The starting design was a 73-residue minibinder that laid its first helix across a largely helical surface of its target, a DUF6915 domain-containing protein.

Starting binder: QSPFEDYLVQFAKYLWDVSKVLRVRRKELGLRPEELSRDIIRDAMEEVAPKFGNQFSVEESTNFFVGLRDGFQ

Target: MNSWNHAVSAARKWGGEPDHYIAVEEFLDSSKEIFGDVRHRSMYHHTAGVWLCQRIFGRTITVPKINGHGSVDIPVRLIAERHVIEDLGWLPSPADYIAGMPIKPWMSGSQRKELPLSHLLQGEPA

This is the structural model for those sequences.
Amino acid sequence: MNSWNHAVSAARKWGGEPDHYIAVEEFLDSSKEIFGDVRHRSMYHHTAGVWLCQRIFGRTITVPKINGHGSVDIPVRLIAERHVIEDLGWLPSPADYIAGMPIKPWMSGSQRKELPLSHLLQGEPA
Amino acid sequence: QSPFEDYLVQFAKYLWDVSKVLRVRRKELGLRPEELSRDIIRDAMEEVAPKFGNQFSVEESTNFFVGLRDGFQ
Repeated sequence: MNSWNHAVSAARKWGGEPDHYIAVEEFLDSSKEIFGDVRHRSMYHHTAGVWLCQRIFGRTITVPKINGHGSVDIPVRLIAERHVIEDLGWLPSPADYIAGMPIKPWMSGSQRKELPLSHLLQGEPA
Repeated sequence: QSPFEDYLVQFAKYLWDVSKVLRVRRKELGLRPEELSRDIIRDAMEEVAPKFGNQFSVEESTNFFVGLRDGFQ
């Protein structure tokens, strides 16, 4: 589901317009510019990504009430959780992604070539 | 909240703004995200960096982005 469809879904659920939600939805999908397929979801589609949304967008988004008068504050947590559940069918933690990874010999570190850690974290100089 | 959490949040915002620049650039060039050159990514990092007070190294942020996509070498 693309970001706009998530925003339409949120507006149908809680009121307002898709434009009230689209920033949260697009942030969660912004990792598409790093990874060219659905694996981009490993970056933000989990409980830590939901936490990050709350820090970026605040605790709530205010939208007009469906019935006309006044407004209602929609928890950003719920908006982000709904996005992830609509994409995955559940809300994983980062640990759930890690638990699904095959354990590889190089993860132990006992067989890796000796390189300075700062070199690995910085990558190759231009 | 901690200074480390604040730093992580600001870096996520930085990458998000970079992603917006890259989305425009790759569509103009007719490219998929994995086809973007390191130079295009670095140029987007440079464009956004002043908005964040230049607190993020362009070179290190570019290495991080490319490393996530292609792996570190």

The structures and effects on binding described here were all computed, not measured.

Along that first helix, the binder's Val9, Ala12, Lys13 and Trp16 covered a mostly hydrophobic patch that included target Phe27, Leu52, Ile56 and Phe57. Salt bridges flanked it, joining binder Glu5 to target Arg55 and binder Arg26 to target Glu33. From the binder's third helix, Phe65 and Leu68 reached the area around target Ile34 and Phe35.

The first design, Arg23Lys, left predicted binding about the same. Either side chain rested against target Glu33, and both are positively charged, which probably made them interchangeable. The starting sequence remained the working design, the base for further edits.

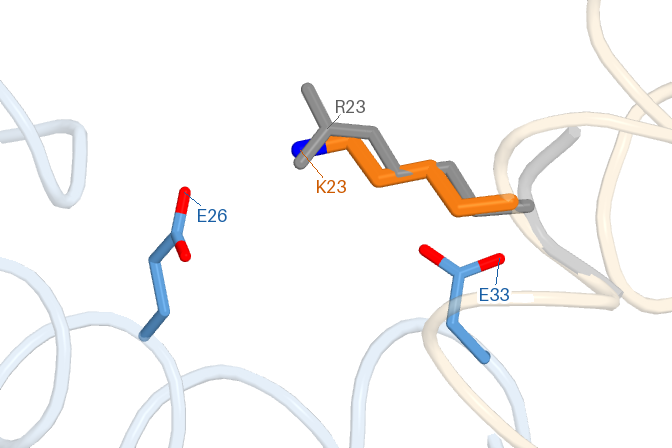
Arg23Lys beside target Glu26 and Glu33, with the old side chain in gray, the new one in orange and target residues in blue. Here and below, any dashes link polar atoms that lie close in one sampled model; the text goes by what most predictions agree on, which may be fewer bonds.

Asn63Tyr was computed to be neutral and was set aside. Neither residue at this third-helix position kept a steady hold on the target, so the added ring apparently had nothing to work with.

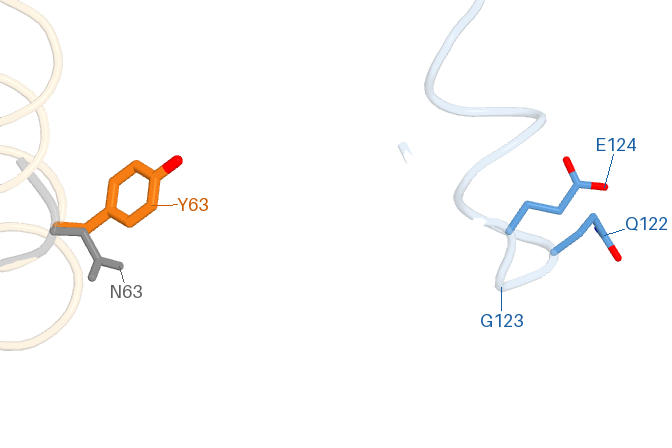
Asn63Tyr, shown with target Gln122, Gly123 and Glu124.

Leu68Tyr came out level with the working design in the prediction. Tyrosine kept leucine's contacts with target Ile34 and Phe35, reached Met43 and hydrogen-bonded to Ser42. Packing grew elsewhere too, but binder Arg32 lost its hydrogen bond to the backbone of target Gly36. The extra contacts brought no clear advantage, and leucine stayed.

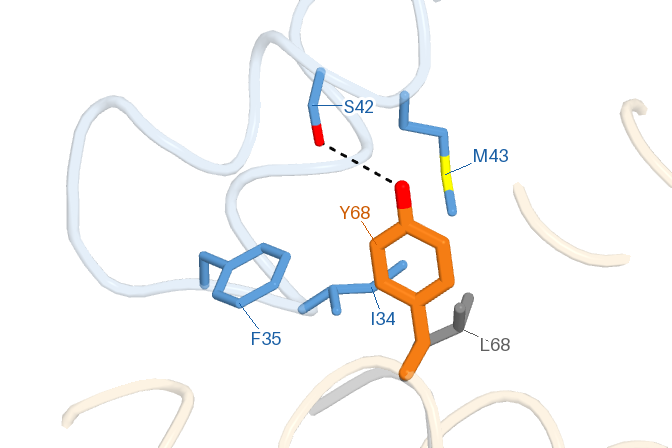
Leu68Tyr among target Ile34, Phe35, Ser42 and Met43.

Val9Asp + Leu68Tyr was predicted to diminish binding sharply, and the binder could not be placed reliably. Since Leu68Tyr alone had been neutral, the aspartate was the likely cause. Valine had sat against target Arg55 and Ile56, where a short, charged side chain might pay heavily for shedding water.

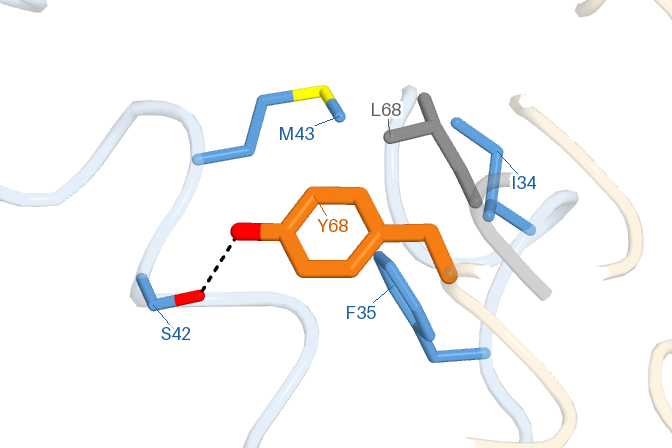
The Leu68Tyr edit of this pair, with target Ile34, Phe35, Ser42 and Met43.

With Val9Glu alone, predicted binding was also far weaker, and the binder's position was again uncertain. An acid might seem a natural partner for target Arg55, but binder Glu5 already filled that role. Position 9 appeared to need nonpolar packing instead.

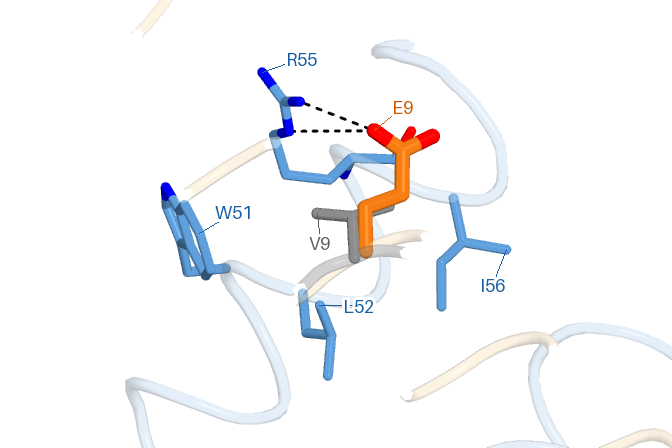
Val9Glu with target Trp51, Leu52, Arg55 and Ile56.

Phe65Ile came out ahead in the prediction and became the working design. The smaller, branched side chain still met target Ile34. Elsewhere, binder Val9 gained contact with target Trp51, Ser19 with target Ser30 and Pro33 with target Gly36, while some contacts disappeared, including that of binder Leu68 with target Ile34. Trimming the ring may have let the binder settle more comfortably.

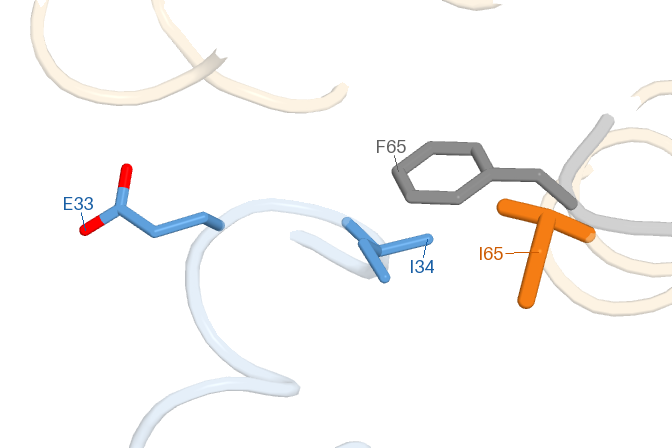
Phe65Ile next to target Glu33 and Ile34.

The modelled interaction got weaker with Arg69Tyr. Both residues at this third-helix site leaned on target Phe35. In the binder's loop, Glu34 picked up target Gly36 while Pro33 let go of target Glu33. These small shifts did not clearly explain the decline, and arginine was retained.

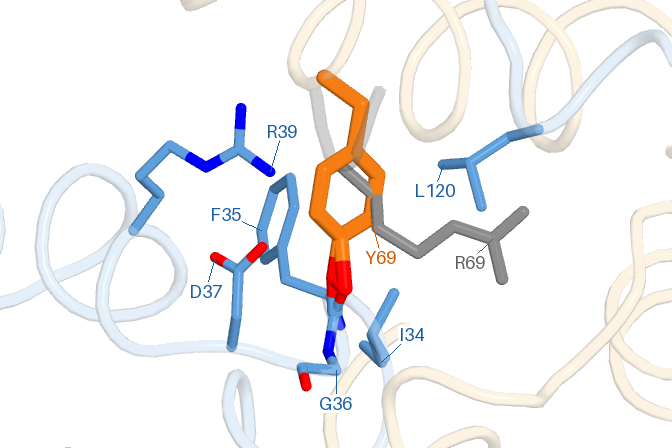
Arg69Tyr, with the old binder laid onto the new pose, near target Ile34, Phe35, Gly36 and Arg39.

Lys13Leu + Trp16His was computed to be strongly unfavorable, leaving no trustworthy bound arrangement. Lysine had lain against target Ile56, and tryptophan had covered target Ala23, Phe27 and Phe57. A smaller, more polar histidine would plausibly fill that hydrophobic patch poorly, though neither edit was tried alone.

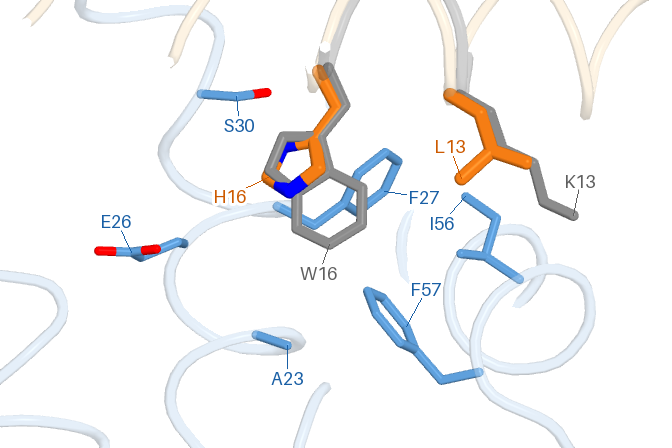
Lys13Leu and Trp16His with target Ala23, Phe27, Ile56 and Phe57.

Glu34Ser made little difference to predicted binding and was not kept. This binder loop residue only grazed target Gly36 as glutamate, and Phe35 and Gly36 as serine, suggesting that little depended on its side chain.

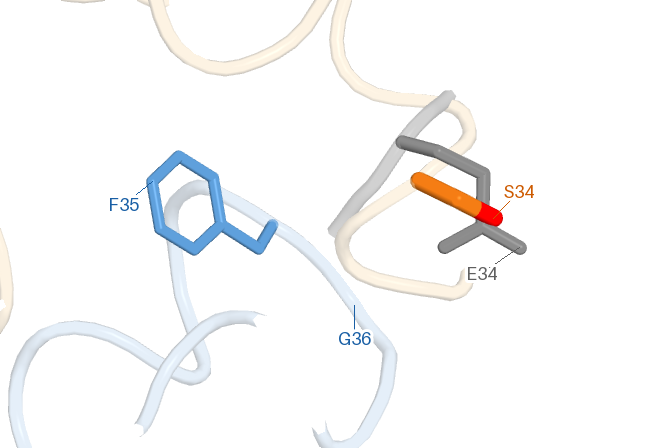
Glu34Ser near target Phe35 and Gly36.

Ser19Phe + Glu34Gln was predicted to boost binding, and both edits entered the working design. On the first helix, serine had touched target Ser30 and Glu33. Phenylalanine kept those and extended to Ser31, Ile34 and Met43, while binder Pro33 gained target Ile34 and Phe35. Glutamine still only brushed target Gly36. The ring's new hydrophobic packing was therefore the more plausible explanation, although this design could not separate the two edits.

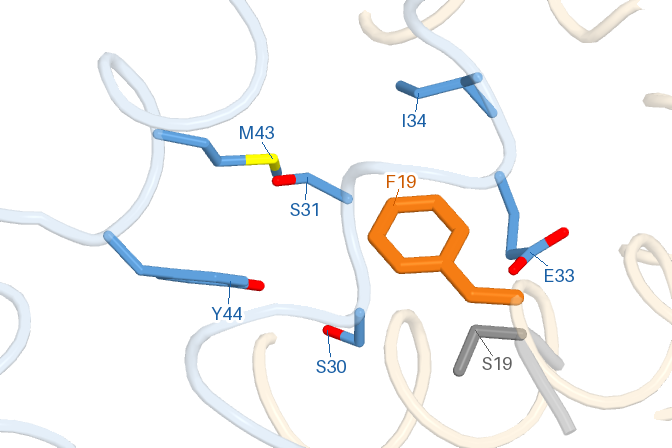
Ser19Phe among target Ser30, Ser31, Glu33, Ile34, Met43 and Tyr44.

Lys13Tyr + Gln34Leu came out far behind in the prediction. Tyrosine maintained the contact with target Ile56 and added a hydrogen bond to its backbone, and leucine sat more closely against target Gly36. Those contacts did not account for the loss. Both designs that replaced binder Lys13 fared badly, but each carried a second edit, so the lysine's importance remained a suspicion.

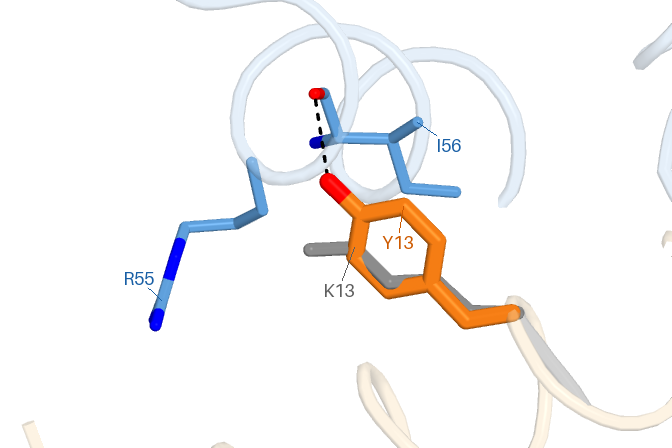
Lys13Tyr by target Arg55 and Ile56, with the old binder laid onto the new pose.

For Phe19Trp + Arg26His, predicted binding was much weaker. Tryptophan kept phenylalanine's partners and added target Tyr44, and binder Arg23 formed a salt bridge with target Glu26. Histidine, however, offered target Glu33 only a hydrogen bond in place of arginine's salt bridge. The lost charge pair, the bulkier ring or both could have been responsible.

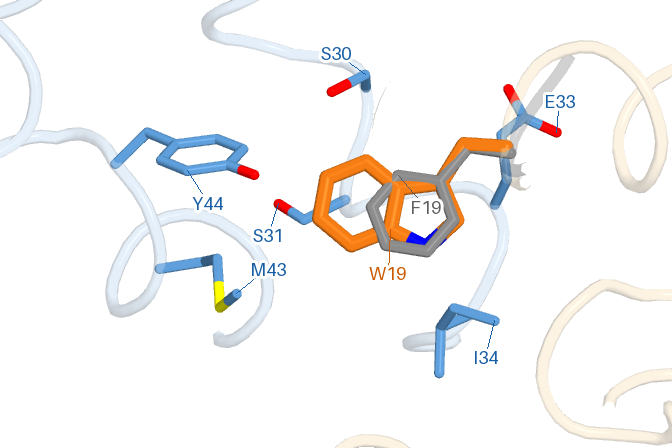
Phe19Trp with target Ser30, Ser31, Glu33, Ile34, Met43 and Tyr44.

Phe19Asn was computed to be highly unfavorable. Asparagine hydrogen-bonded to the backbone of target Lys32 and Glu33 but gave up the packing against Ser31, Ile34 and Met43. Polar groups must trade away bonds to water to make such contacts, so they probably could not repay the lost hydrophobic burial. This single edit supported the value of Phe19, which stayed.

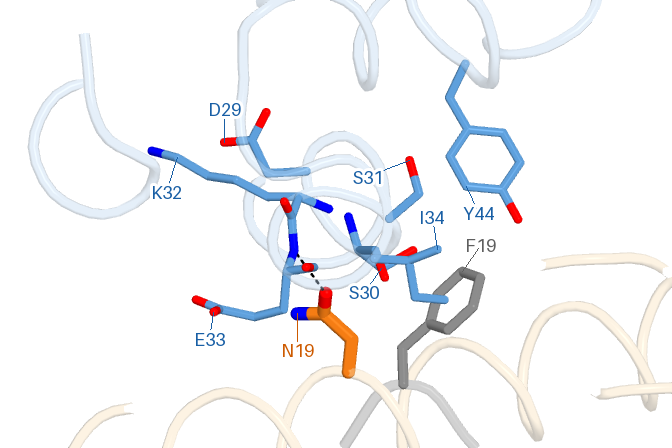
Phe19Asn alongside target Ser30, Ser31, Lys32, Glu33 and Ile34.

Val9Met was predicted to diminish binding and was dropped. In the working design valine touched target Trp51 and Arg55, whereas methionine touched Arg55 and Ile56. The penalty was milder than those of the acids, consistent with a site that preferred a side chain both nonpolar and compact.

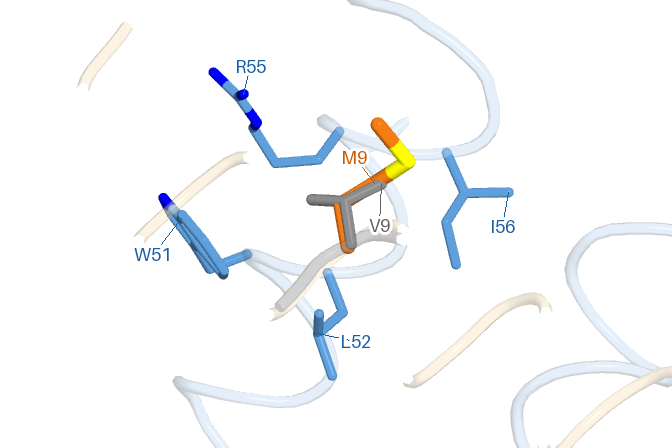
Val9Met with target Trp51, Leu52, Arg55 and Ile56.

With Ile65Met, the modelled interaction got weaker. Methionine met target Ile34 just as isoleucine and phenylalanine had, so the partner alone explained nothing. Isoleucine's compact, branched shape may have fitted better than either a flexible chain or a broad ring.

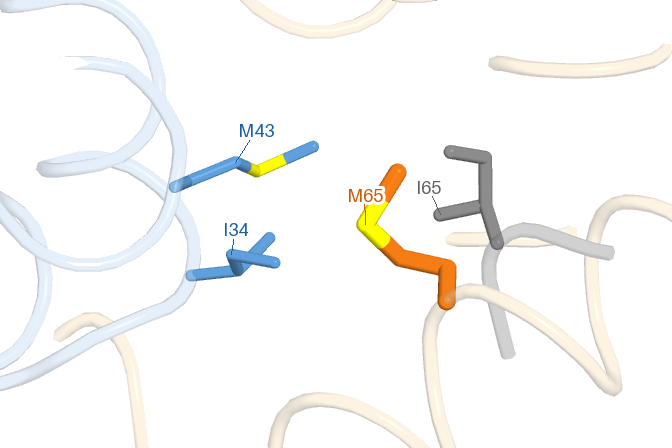
Ile65Met near target Ile34 and Met43.

Gln1Ser gave stronger predicted binding and was carried forward. At the binder's N-terminus, serine preserved the hydrogen bond to target Arg55 without glutamine's additional packing there, and binder Leu68 lost touch with target Phe35. A shorter side chain may have been less costly to hold in place, but the contacts offered no clear reason for the gain.

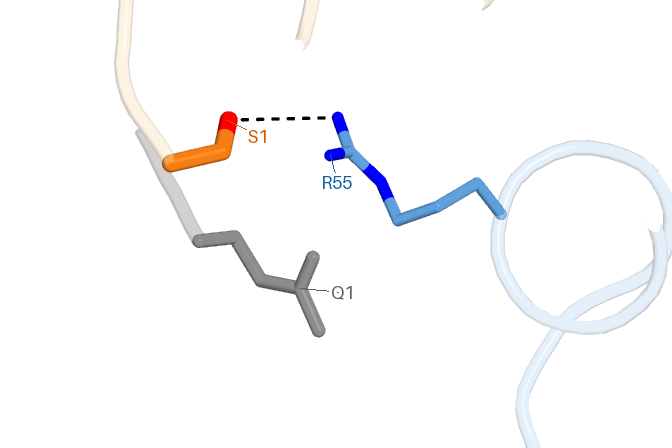
Gln1Ser beside target Arg55.

The best design overall was Gln1Ser + Ser19Phe + Glu34Gln + Phe65Ile. It came out far ahead of the start in the prediction, with a confidently modelled interface.

Its sequence: SSPFEDYLVQFAKYLWDVFKVLRVRRKELGLRPQELSRDIIRDAMEEVAPKFGNQFSVEESTNFIVGLRDGFQ

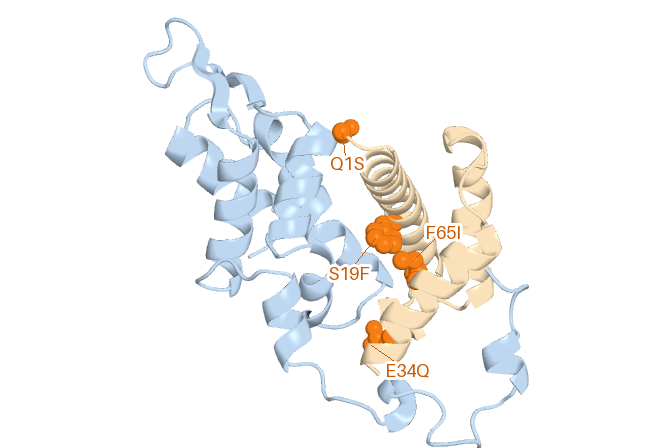
The whole final complex, with the target in pale blue, the binder in pale orange and the side chains that differ from the start as orange spheres.

Against this target, the predictions favored a binder helix with a hydrophobic middle and polar anchors at its ends. The middle held a compact Val9 against target Trp51 and Arg55, a small Ala12 against target Phe27 and Leu52, a large aromatic Trp16 over target Phe27 and Phe57, and Phe19 reaching target Ile34 and Met43. At one end, binder Ser1, Glu5 and Asp6 engaged target Arg55 through a hydrogen bond and salt bridges. At the other, binder Arg23 and Arg26 met target Glu33. Beyond that helix, binder Pro33, Ile65, Arg69 and Phe72 gathered around target Ile34 and Phe35, with isoleucine the best residue tried at 65.

The predictions argued most strongly against acids at binder position 9 and asparagine at 19, and also against methionine at 9 or 65 and tyrosine at 69. They favored keeping Lys13, Trp16 and Arg26, though that evidence came only from paired edits. They tolerated lysine at 23, serine at 34 and tyrosine at 63 or 68. Added bulk or an extra hydrogen bond was no guarantee of stronger predicted binding, which seemed to depend more on nonpolar side chains of suitable size and shape at positions 9, 19 and 65.